# Shaping a minibinder against an integron cassette protein

The target was an integron gene cassette protein from an uncultured bacterium, possibly a single domain of it.

Target sequence: MKKFLSLMLGIISLNNVAYADDTFANLVIKMNGAGNNNTYFLCVEEGVGCVSIEAANHGRIYPLNPGTVENIVLINTRTLREYPTPLPASCAKPVNANQTLTMKGSIVKEANDKVYIRDLKCSVG

The binder was a 74-residue miniprotein.

Starting sequence: MREAWREAREKYGITSDDIKKYIMLLKGIKRYPEDEDRSLAQLNENSPFLRDVKPSEIDDLIEFLEEVLEEEER

Folding the sequences together gives this model.
């Protein structure tokens, strides 16, 4: 409740209701692996910025430039290490304006600092 | 911020690639203002350098870091 009042400036963020702009597609990210979600951001678009996995799992819809995703990278926010993640065929699809790309999977950390997204798949709708 | 940056560079050996990654993380936080508080809290908690960054400081910090990258090209 106090954070709601402190977010009066975050209500300026309501100006981003315009992110339903016809020039953008939508991005939804849903990742399992709760212990790993707090550590990693996912970078989907070059030069645009990276998405907090923890925040994305709260059902947010992010603006996405239309086109085909070429690369995705997990970044460990504690070490700044990058983990390029192979894109399966389901994620290499063209996404048009007003369509939604939904990415689902599980962030896994294994021995020898091996981090990846297990069962990564995408849908366009 | 300039003094803390200088100390962090020396203490942690921060590279131009590290700066680029910080810029990408900060841009992501600004791009998604509905999640700004949560994402920034996560970054502040995890990052060894960017502690207690406030929402009002993000744009200035991005600009500062971009200037640092530009100078390092020389």
């Amino acid at each position: 409740m106090k954070k709601f009042l402190s977010l009066m400036l975050g209500i300026i963020s309501l100006n981003n209701v315009a992110y339903a702009d016809d020039t953008f597609a939508n991005l939804v990210i849903k990742m399992n692996g709760a212990g790993n979600n707090n550590t990693y951001f996912l970078c989907v678009e070059e030069g645009v910025g990276c998405v907090s996995i923890e925040a994305a799992n709260h059902g947010r819809i992010y603006p996405l430039n239309p086109g085909t995703v070429e690369n995705i990278v997990l970044i460990n926010t504690r070490t700044l290490r990058e983990y390029p993640t192979p894109l399966p065929a389901s994620c290499a699809k063209p996404v048009n304006a007003n369509q939604t790309l939904t990415m689902k999977g599980s962030i896994v950390k294994e021995a020898n600092d091996k981090v990846y997204i297990r069962d990564l798949k995408c849908s366009v709708g | 911020m300039r003094e803390a940056w200088r100390e962090a560079r020396e203490k942690y050996g921060i590279t131009s690639d590290d700066i680029k990654k910080y810029i990408m993380l900060l841009k992501g936080i600004k791009r998604y203002p509905e999640d700004e508080d949560r994402s920034l809290a996560q970054l502040n908690e995890n990052s060894p350098f960017l502690r207690d960054v406030k929402p009002s400081e993000i744009d200035d910090l991005i600009e500062f870091l971009e200037e640092v990258l530009e100078e390092e090209e020389r």

The site on the target combined hydrophobic strand residues, including Phe41, Ile75 and Leu80, with polar neighbours such as Asn38, Glu54, His58 and Glu82. The binder met it mainly through helices 2 and 3. All structures were modelled, and every verdict on binding was a prediction drawn from a computed interface, not a measurement.

Each round made one or two swaps in the binder and compared the result with the reference, the best design up to that point.

## The edge around target Arg78 and Leu80

Round 1 combined Tyr22His and Asn46Gln. Binder Tyr22 had rested on target Leu80, while Asn46 had hydrogen-bonded to target Thr77, Arg78 and the Asn38 backbone. The variant scored below the reference, and no reliable binding arrangement emerged. Histidine offers a smaller, more polar ring and glutamine moves the amide farther out, so either swap could have spoiled the fit.

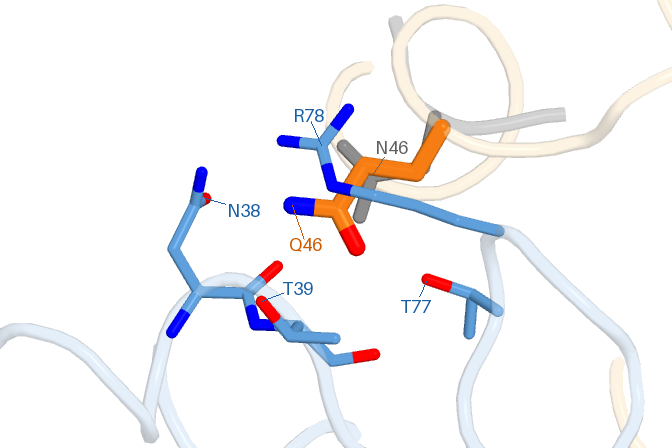
Asn46Gln overlaid on the reference pose near target Asn38, Thr77 and Arg78, with the old side chain gray, the new one orange and target residues blue. Throughout, dashed lines are the polar contacts of just the one model drawn; the discussion ignores those that don't recur across predictions.

Round 2 tried Lys21Thr. The lysine had lain against target Leu80 and Glu82 and hydrogen-bonded to the Leu80 backbone. Predicted binding was essentially unchanged, so the reference stayed. In a shifted pose, threonine touched target Ile75 and Leu80 and hydrogen-bonded to Glu82, while binder Leu25 reached target Ile75 and binder Phe49 met target Leu80. Gains and losses apparently cancelled.

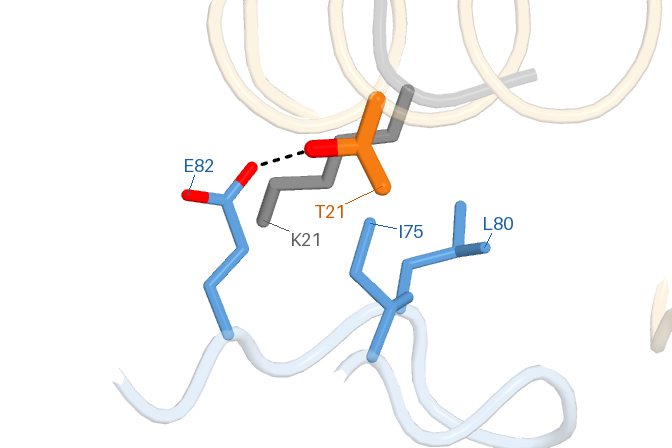
Lys21Thr with target Ile75, Leu80 and Glu82.

Round 3 paired Gly28Tyr with Asn46His. Binder Gly28 had only grazed target Val48, Gly49 and Cys50, whereas Asn46 held its hydrogen bonds to target Asn38, Thr77 and Arg78. Computed binding went down, and the model could not place the binder with confidence. Tyrosine may have crowded a narrow gap, or histidine may have failed to reproduce the amide's geometry.

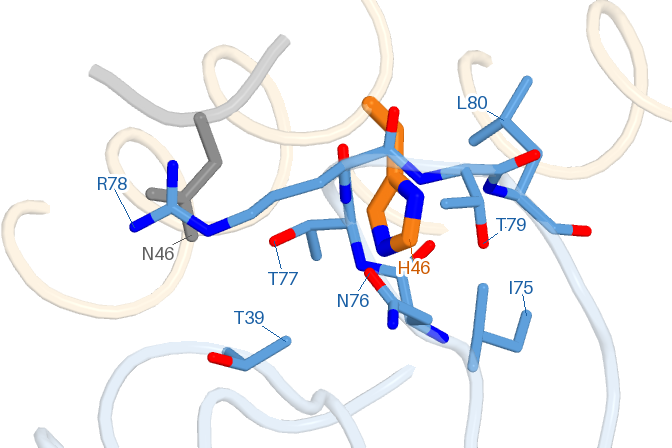
Asn46His overlaid on the reference pose, beside target Thr77, Arg78 and Leu80.

## Helix 3 and its neighbours

Round 4 introduced Arg38Glu and Glu45Ser. Binder Arg38 had leaned on target Glu54, Ala55 and His58; binder Glu45 had no lasting partner. The pair was predicted to improve binding and became the reference. Glu38 still touched target Ala55 but brought a negative charge close to target Glu54, normally a penalty, and Ser45 made no stable contact. The contacts did not explain the gain, and neither swap could be credited alone.

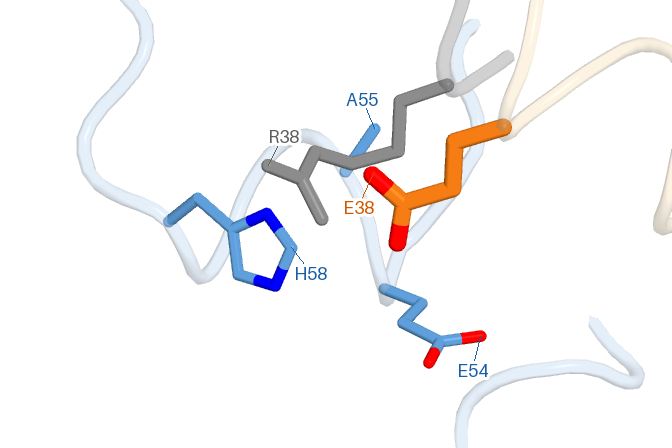
Arg38Glu with target Glu54, Ala55 and His58.

Round 5 tested Ile29Tyr, on helix 2, where the isoleucine had sat against target Phe41. The variant was predicted to bind far worse, and its placement was uncertain. Aromatic rings often pair well, but this space probably suited a compact, branched side chain better than a long, rigid one.

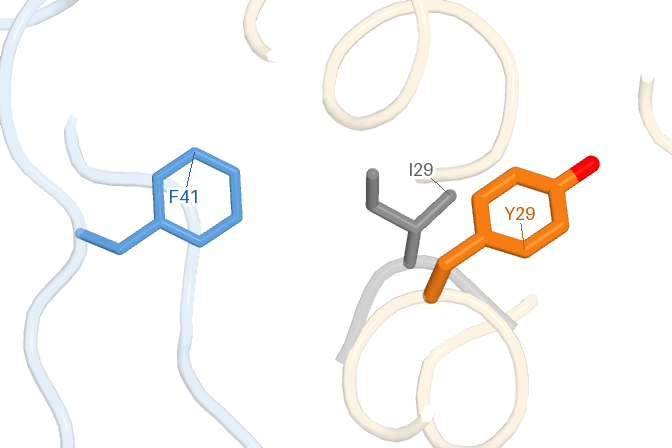
Ile29Tyr with target Phe41.

In round 6, Lys27Gln replaced a lysine that had brushed target Gly47, Val48 and Gly49. Predicted binding was reduced. Glutamine found no regular partner, and binder Met24 lost its contacts with target Gly47 and Gly49 and its backbone hydrogen bond to target Cys50. Removing the positive charge may have subtly changed how helix 2 settled.

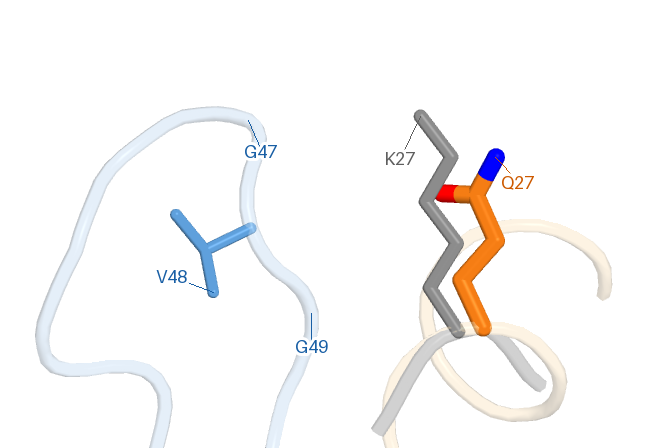
Lys27Gln with target Gly47, Val48 and Gly49.

Round 7 made Pro48Trp in the loop after helix 3, where the proline had scarcely reached target Arg78. This scored below the reference and gave no dependable pose. Proline restricts backbone movement, so it may have been holding the loop in shape; alternatively, the large tryptophan may have lacked room.

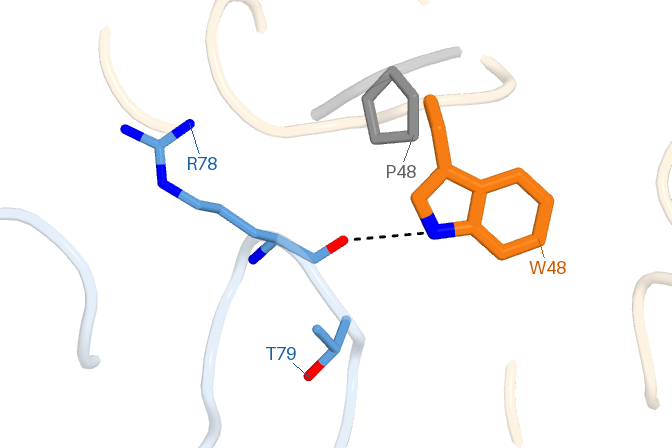
Pro48Trp with target Arg78 and Thr79.

## Along helix 2

Round 8 tried Lys21Pro, replacing the lysine that contacted target Leu80 and Glu82 and bonded to the Leu80 backbone. Computed binding went up, and the swap was carried forward. Proline nestled against target Ile75 and Glu82, and binder Leu25 also met Ile75. Binder Met24 traded target Gly47 and Gly49 for Cys43. Threonine had reached Ile75 too without a net benefit, so proline's nonpolar ring or its backbone constraint probably made the difference.

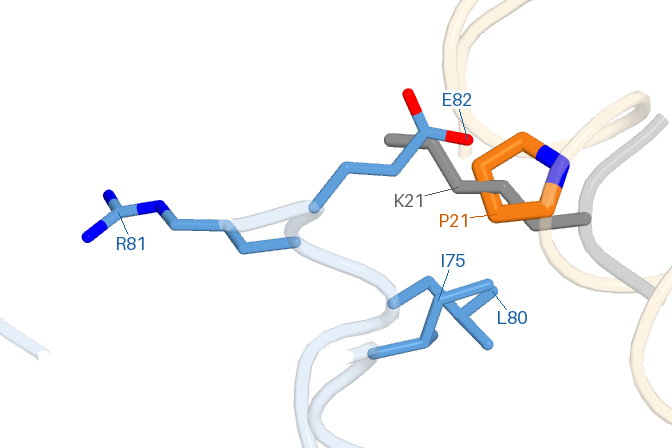
Lys21Pro with target Ile75, Leu80, Arg81 and Glu82.

Round 9 made Lys27Pro, at a lysine now lightly touching target Val48 and Gly49. The swap was predicted to impair binding. Pro27 had no persistent contact. Binder Tyr32 gained a hydrogen bond to the target Val48 backbone, and binder Gln42 touched target Phe41. However, binder Asp18 left target Leu80, and binder Pro21 left target Ile75 and Glu82. Besides removing a charge, a proline this far into the helix may have bent it.

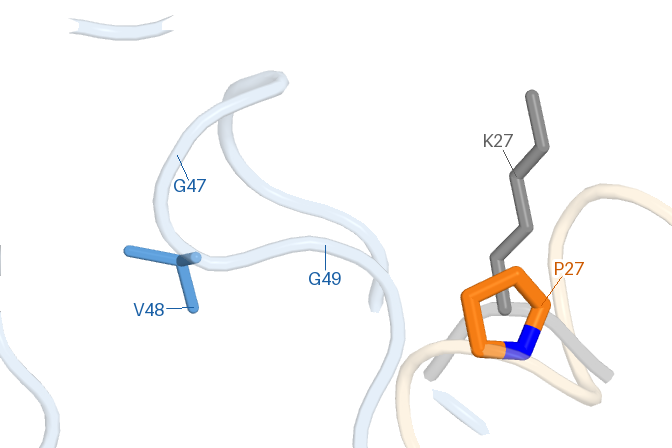
Lys27Pro with target Gly47, Val48 and Gly49.

Round 10 changed the same lightly engaged lysine with Lys27Arg. The variant scored above the reference and replaced it. Arginine made no lasting contact itself, but binder Tyr32 gained the hydrogen bond to the target Val48 backbone. That bond had also appeared with proline, so it was not sufficient alone. Arginine may have helped by allowing it while preserving both the helix and the positive charge.

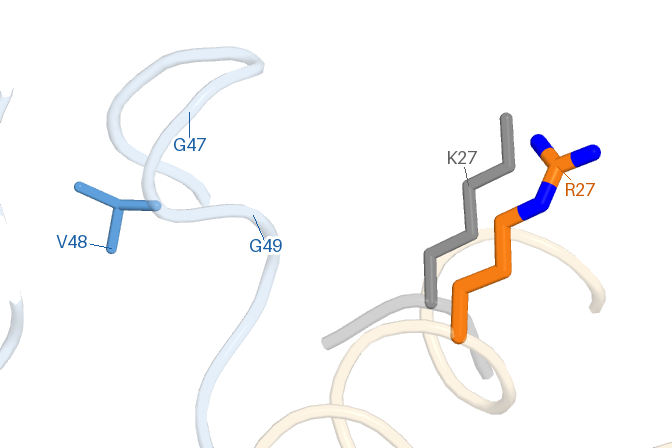
Lys27Arg with target Gly47, Val48 and Gly49.

Round 11 applied Ile29Phe to the isoleucine resting on target Phe41. Computed binding went down sharply. Phenylalanine kept no regular contact, and the binder shifted. Its Met24 moved from target Ile75 back to Gly47, Gly49 and the Cys50 backbone, while binder Arg31 and Tyr32 lost hydrogen bonds to the target backbone at Gly47 and Val48. Phenylalanine lacks tyrosine's hydroxyl, so ring size and shape were the likelier problem in both cases.

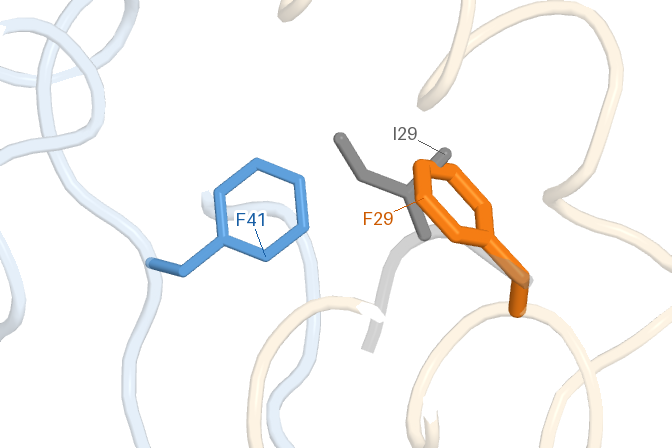
Ile29Phe with target Phe41.

## The contact faces of both helices

Round 12 tested Glu38Trp. In the current reference, the glutamate touched target Ala55, lay near Glu54 and hydrogen-bonded to His58. Predicted binding was greatly reduced. Tryptophan lay against all of these residues but lost the hydrogen bond, while binder Asp35 added contact with target Tyr62 and binder Ser39 with target Phe41. Extra contact evidently did not compensate, perhaps because a bulky hydrophobic ring suited this polar patch poorly.

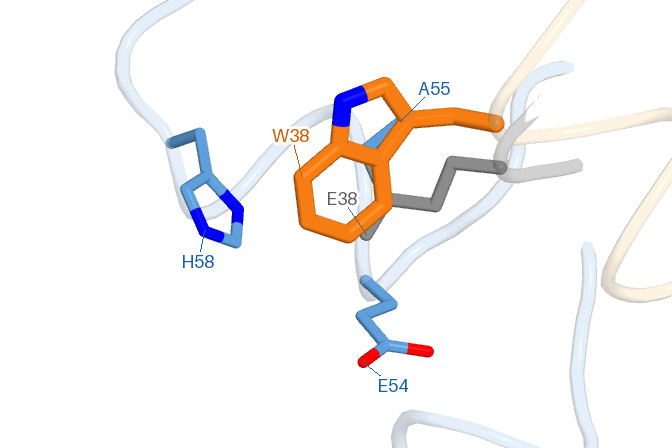
Glu38Trp with target Glu54, Ala55 and His58.

Round 13 joined Asp18Glu to Leu40Phe. Binder Asp18 had touched target Leu80, and Leu40 had no consistent target partner. The variant scored far below the reference. Glu18 kept the Leu80 contact and Phe40 gained none, but binder Arg31 and Tyr32 lost their hydrogen bonds to the target backbone. Phenylalanine might have disturbed the binder's own packing, although the pairing left the cause open.

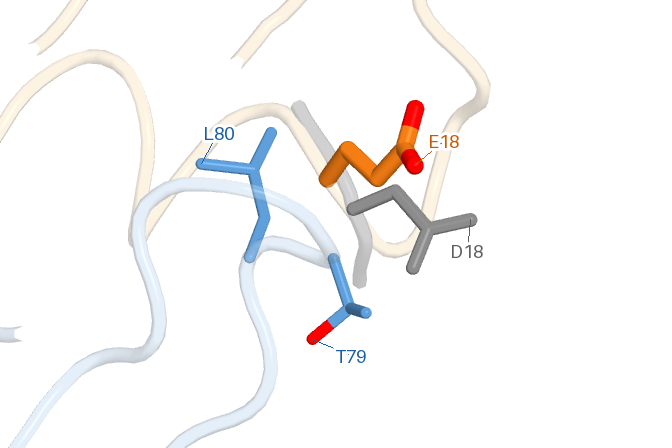
Asp18Glu with target Thr79 and Leu80.

Round 14 made Gly28Asp, where the glycine had just skimmed target Cys50. The swap was predicted to impair binding severely, and no convincing complex formed in the model. Glycine's lack of a side chain probably let helix 2 lie close to the target. Aspartate would have pushed both bulk and charge into that gap, a reading consistent with the earlier variant carrying tyrosine here.

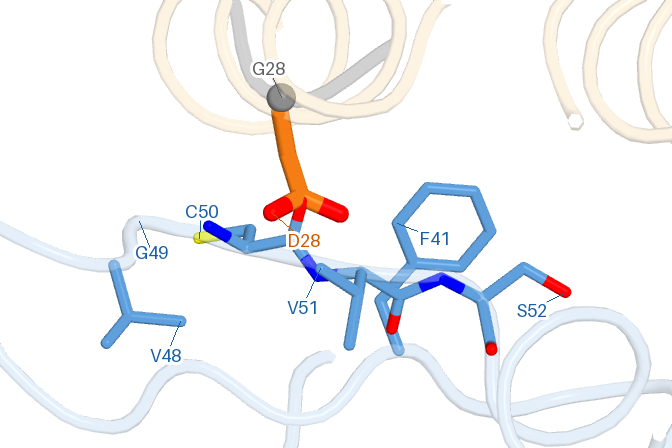
Gly28Asp overlaid on the reference pose, with target Phe41 and the stretch from Val48 to Ser52.

Round 15 combined Ile29Trp and Tyr32Val. Binder Ile29 had contacted target Phe41; Tyr32, in the following loop, had covered target Val51, Tyr62 and Pro63 and bonded to the Val48 backbone. The design was predicted to bind much worse and had no trustworthy pose. Tryptophan fitted the pattern of aromatic rings faring poorly at position 29, but valine also removed a broad ring and its hydroxyl, so both may have contributed.

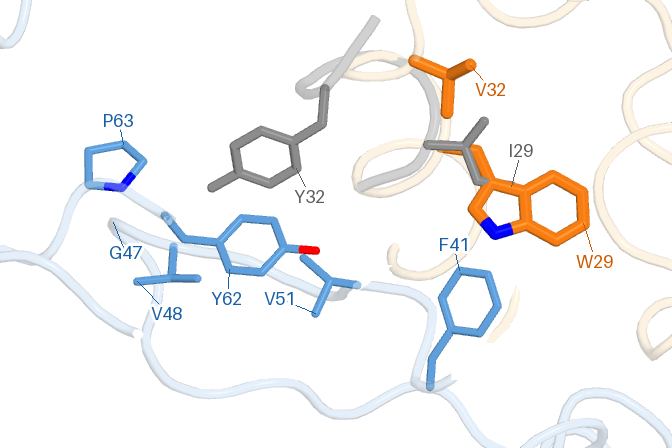
Tyr32Val and Ile29Trp overlaid on the reference pose, with target Phe41, Val48, Val51, Tyr62 and Pro63.

Round 16 brought together Pro21Gly and Glu38Asp. The proline had sat on target Ile75, Leu80 and Glu82, and the glutamate had touched target Ala55 and bonded to His58. Computed binding fell steeply, leaving the binder's position unresolved. Glycine gave up packing surface and rigidity, while the shorter aspartate may not have reached the histidine. Their effects could not be separated.

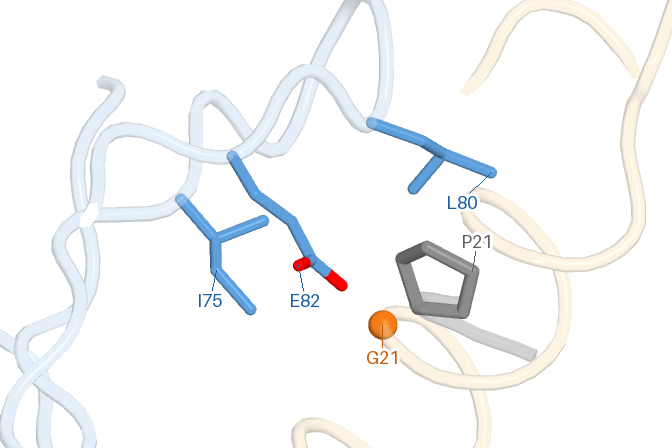
Pro21Gly with target Ile75, Leu80 and Glu82.

Round 17 paired Asp18Glu with Met24Lys. Binder Asp18 had touched target Leu80, and Met24 had lain on target Cys50 and Ile75. Predicted binding improved, and both swaps were kept. Glu18 stayed on Leu80. Lys24 gave up Cys50 but retained Ile75 and formed a salt bridge with target Glu82. Lysine's hydrocarbon stem and charged tip plausibly suited this boundary between nonpolar and acidic surface, though neither swap was tested alone.

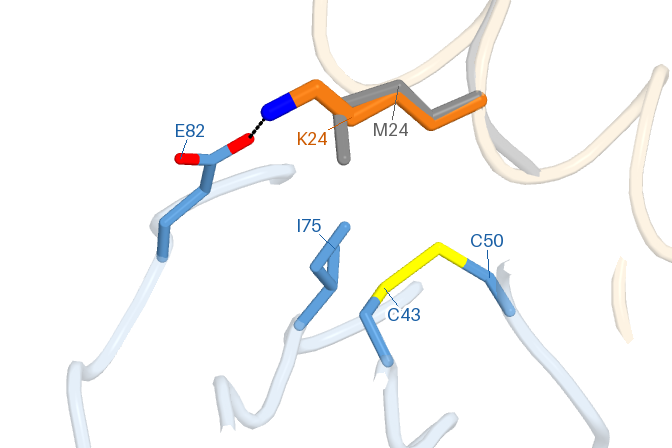
Met24Lys with target Cys43, Cys50, Ile75 and Glu82.

## What the target wanted

The round 17 design was the best overall, carrying Asp18Glu, Lys21Pro, Met24Lys, Lys27Arg, Arg38Glu and Glu45Ser. It was predicted to bind far better than the starting design, with a confidently modelled interface.

Final sequence: MREAWREAREKYGITSDEIKPYIKLLRGIKRYPEDEDESLAQLNSNSPFLRDVKPSEIDDLIEFLEEVLEEEER

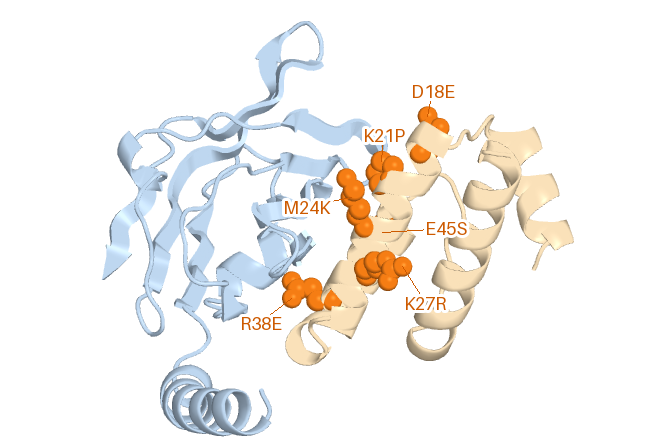
The final complex, with the target pale blue, the binder pale orange and side chains that differ from the start shown as orange spheres.

On binder helix 2, the predictions favored compact nonpolar side chains over the target's hydrophobic strands: Pro21 on target Ile75 and Leu80, and Ile29 on target Phe41. Binder Leu25, never varied, spanned target Phe41, Ile75 and Thr77, while binder Glu18, Tyr22 and Phe49 surrounded target Leu80. The preferred design also had glycine at position 28, a lysine at 24 reaching target Glu82, and arginine at 27, whose benefit seemed indirect.

Beyond that helix, the favored interface was more polar. Binder Tyr32 supplied a ring against target Tyr62 and Pro63 and a hydrogen bond to the target backbone. Binder Asp35 paired with target Arg60, and binder Glu38 with target His58. The amides of binder Gln42 and Asn46 bonded to the target Asn38 backbone, with Gln42 also reaching target Ser52 and Asn46 reaching target Thr77 and Arg78. Of these binder residues, Asp35 and Gln42 went untested, and Tyr32 and Asn46 were changed only alongside other swaps.

The predictions argued against aromatic rings at binder position 29, added bulk or charge at 28, glutamine or proline at 27, and tryptophan at 38 or 48. Overall, they favored a close-lying helix 2 with small, well-fitted hydrophobic side chains, bordered by polar groups within reach of their partners.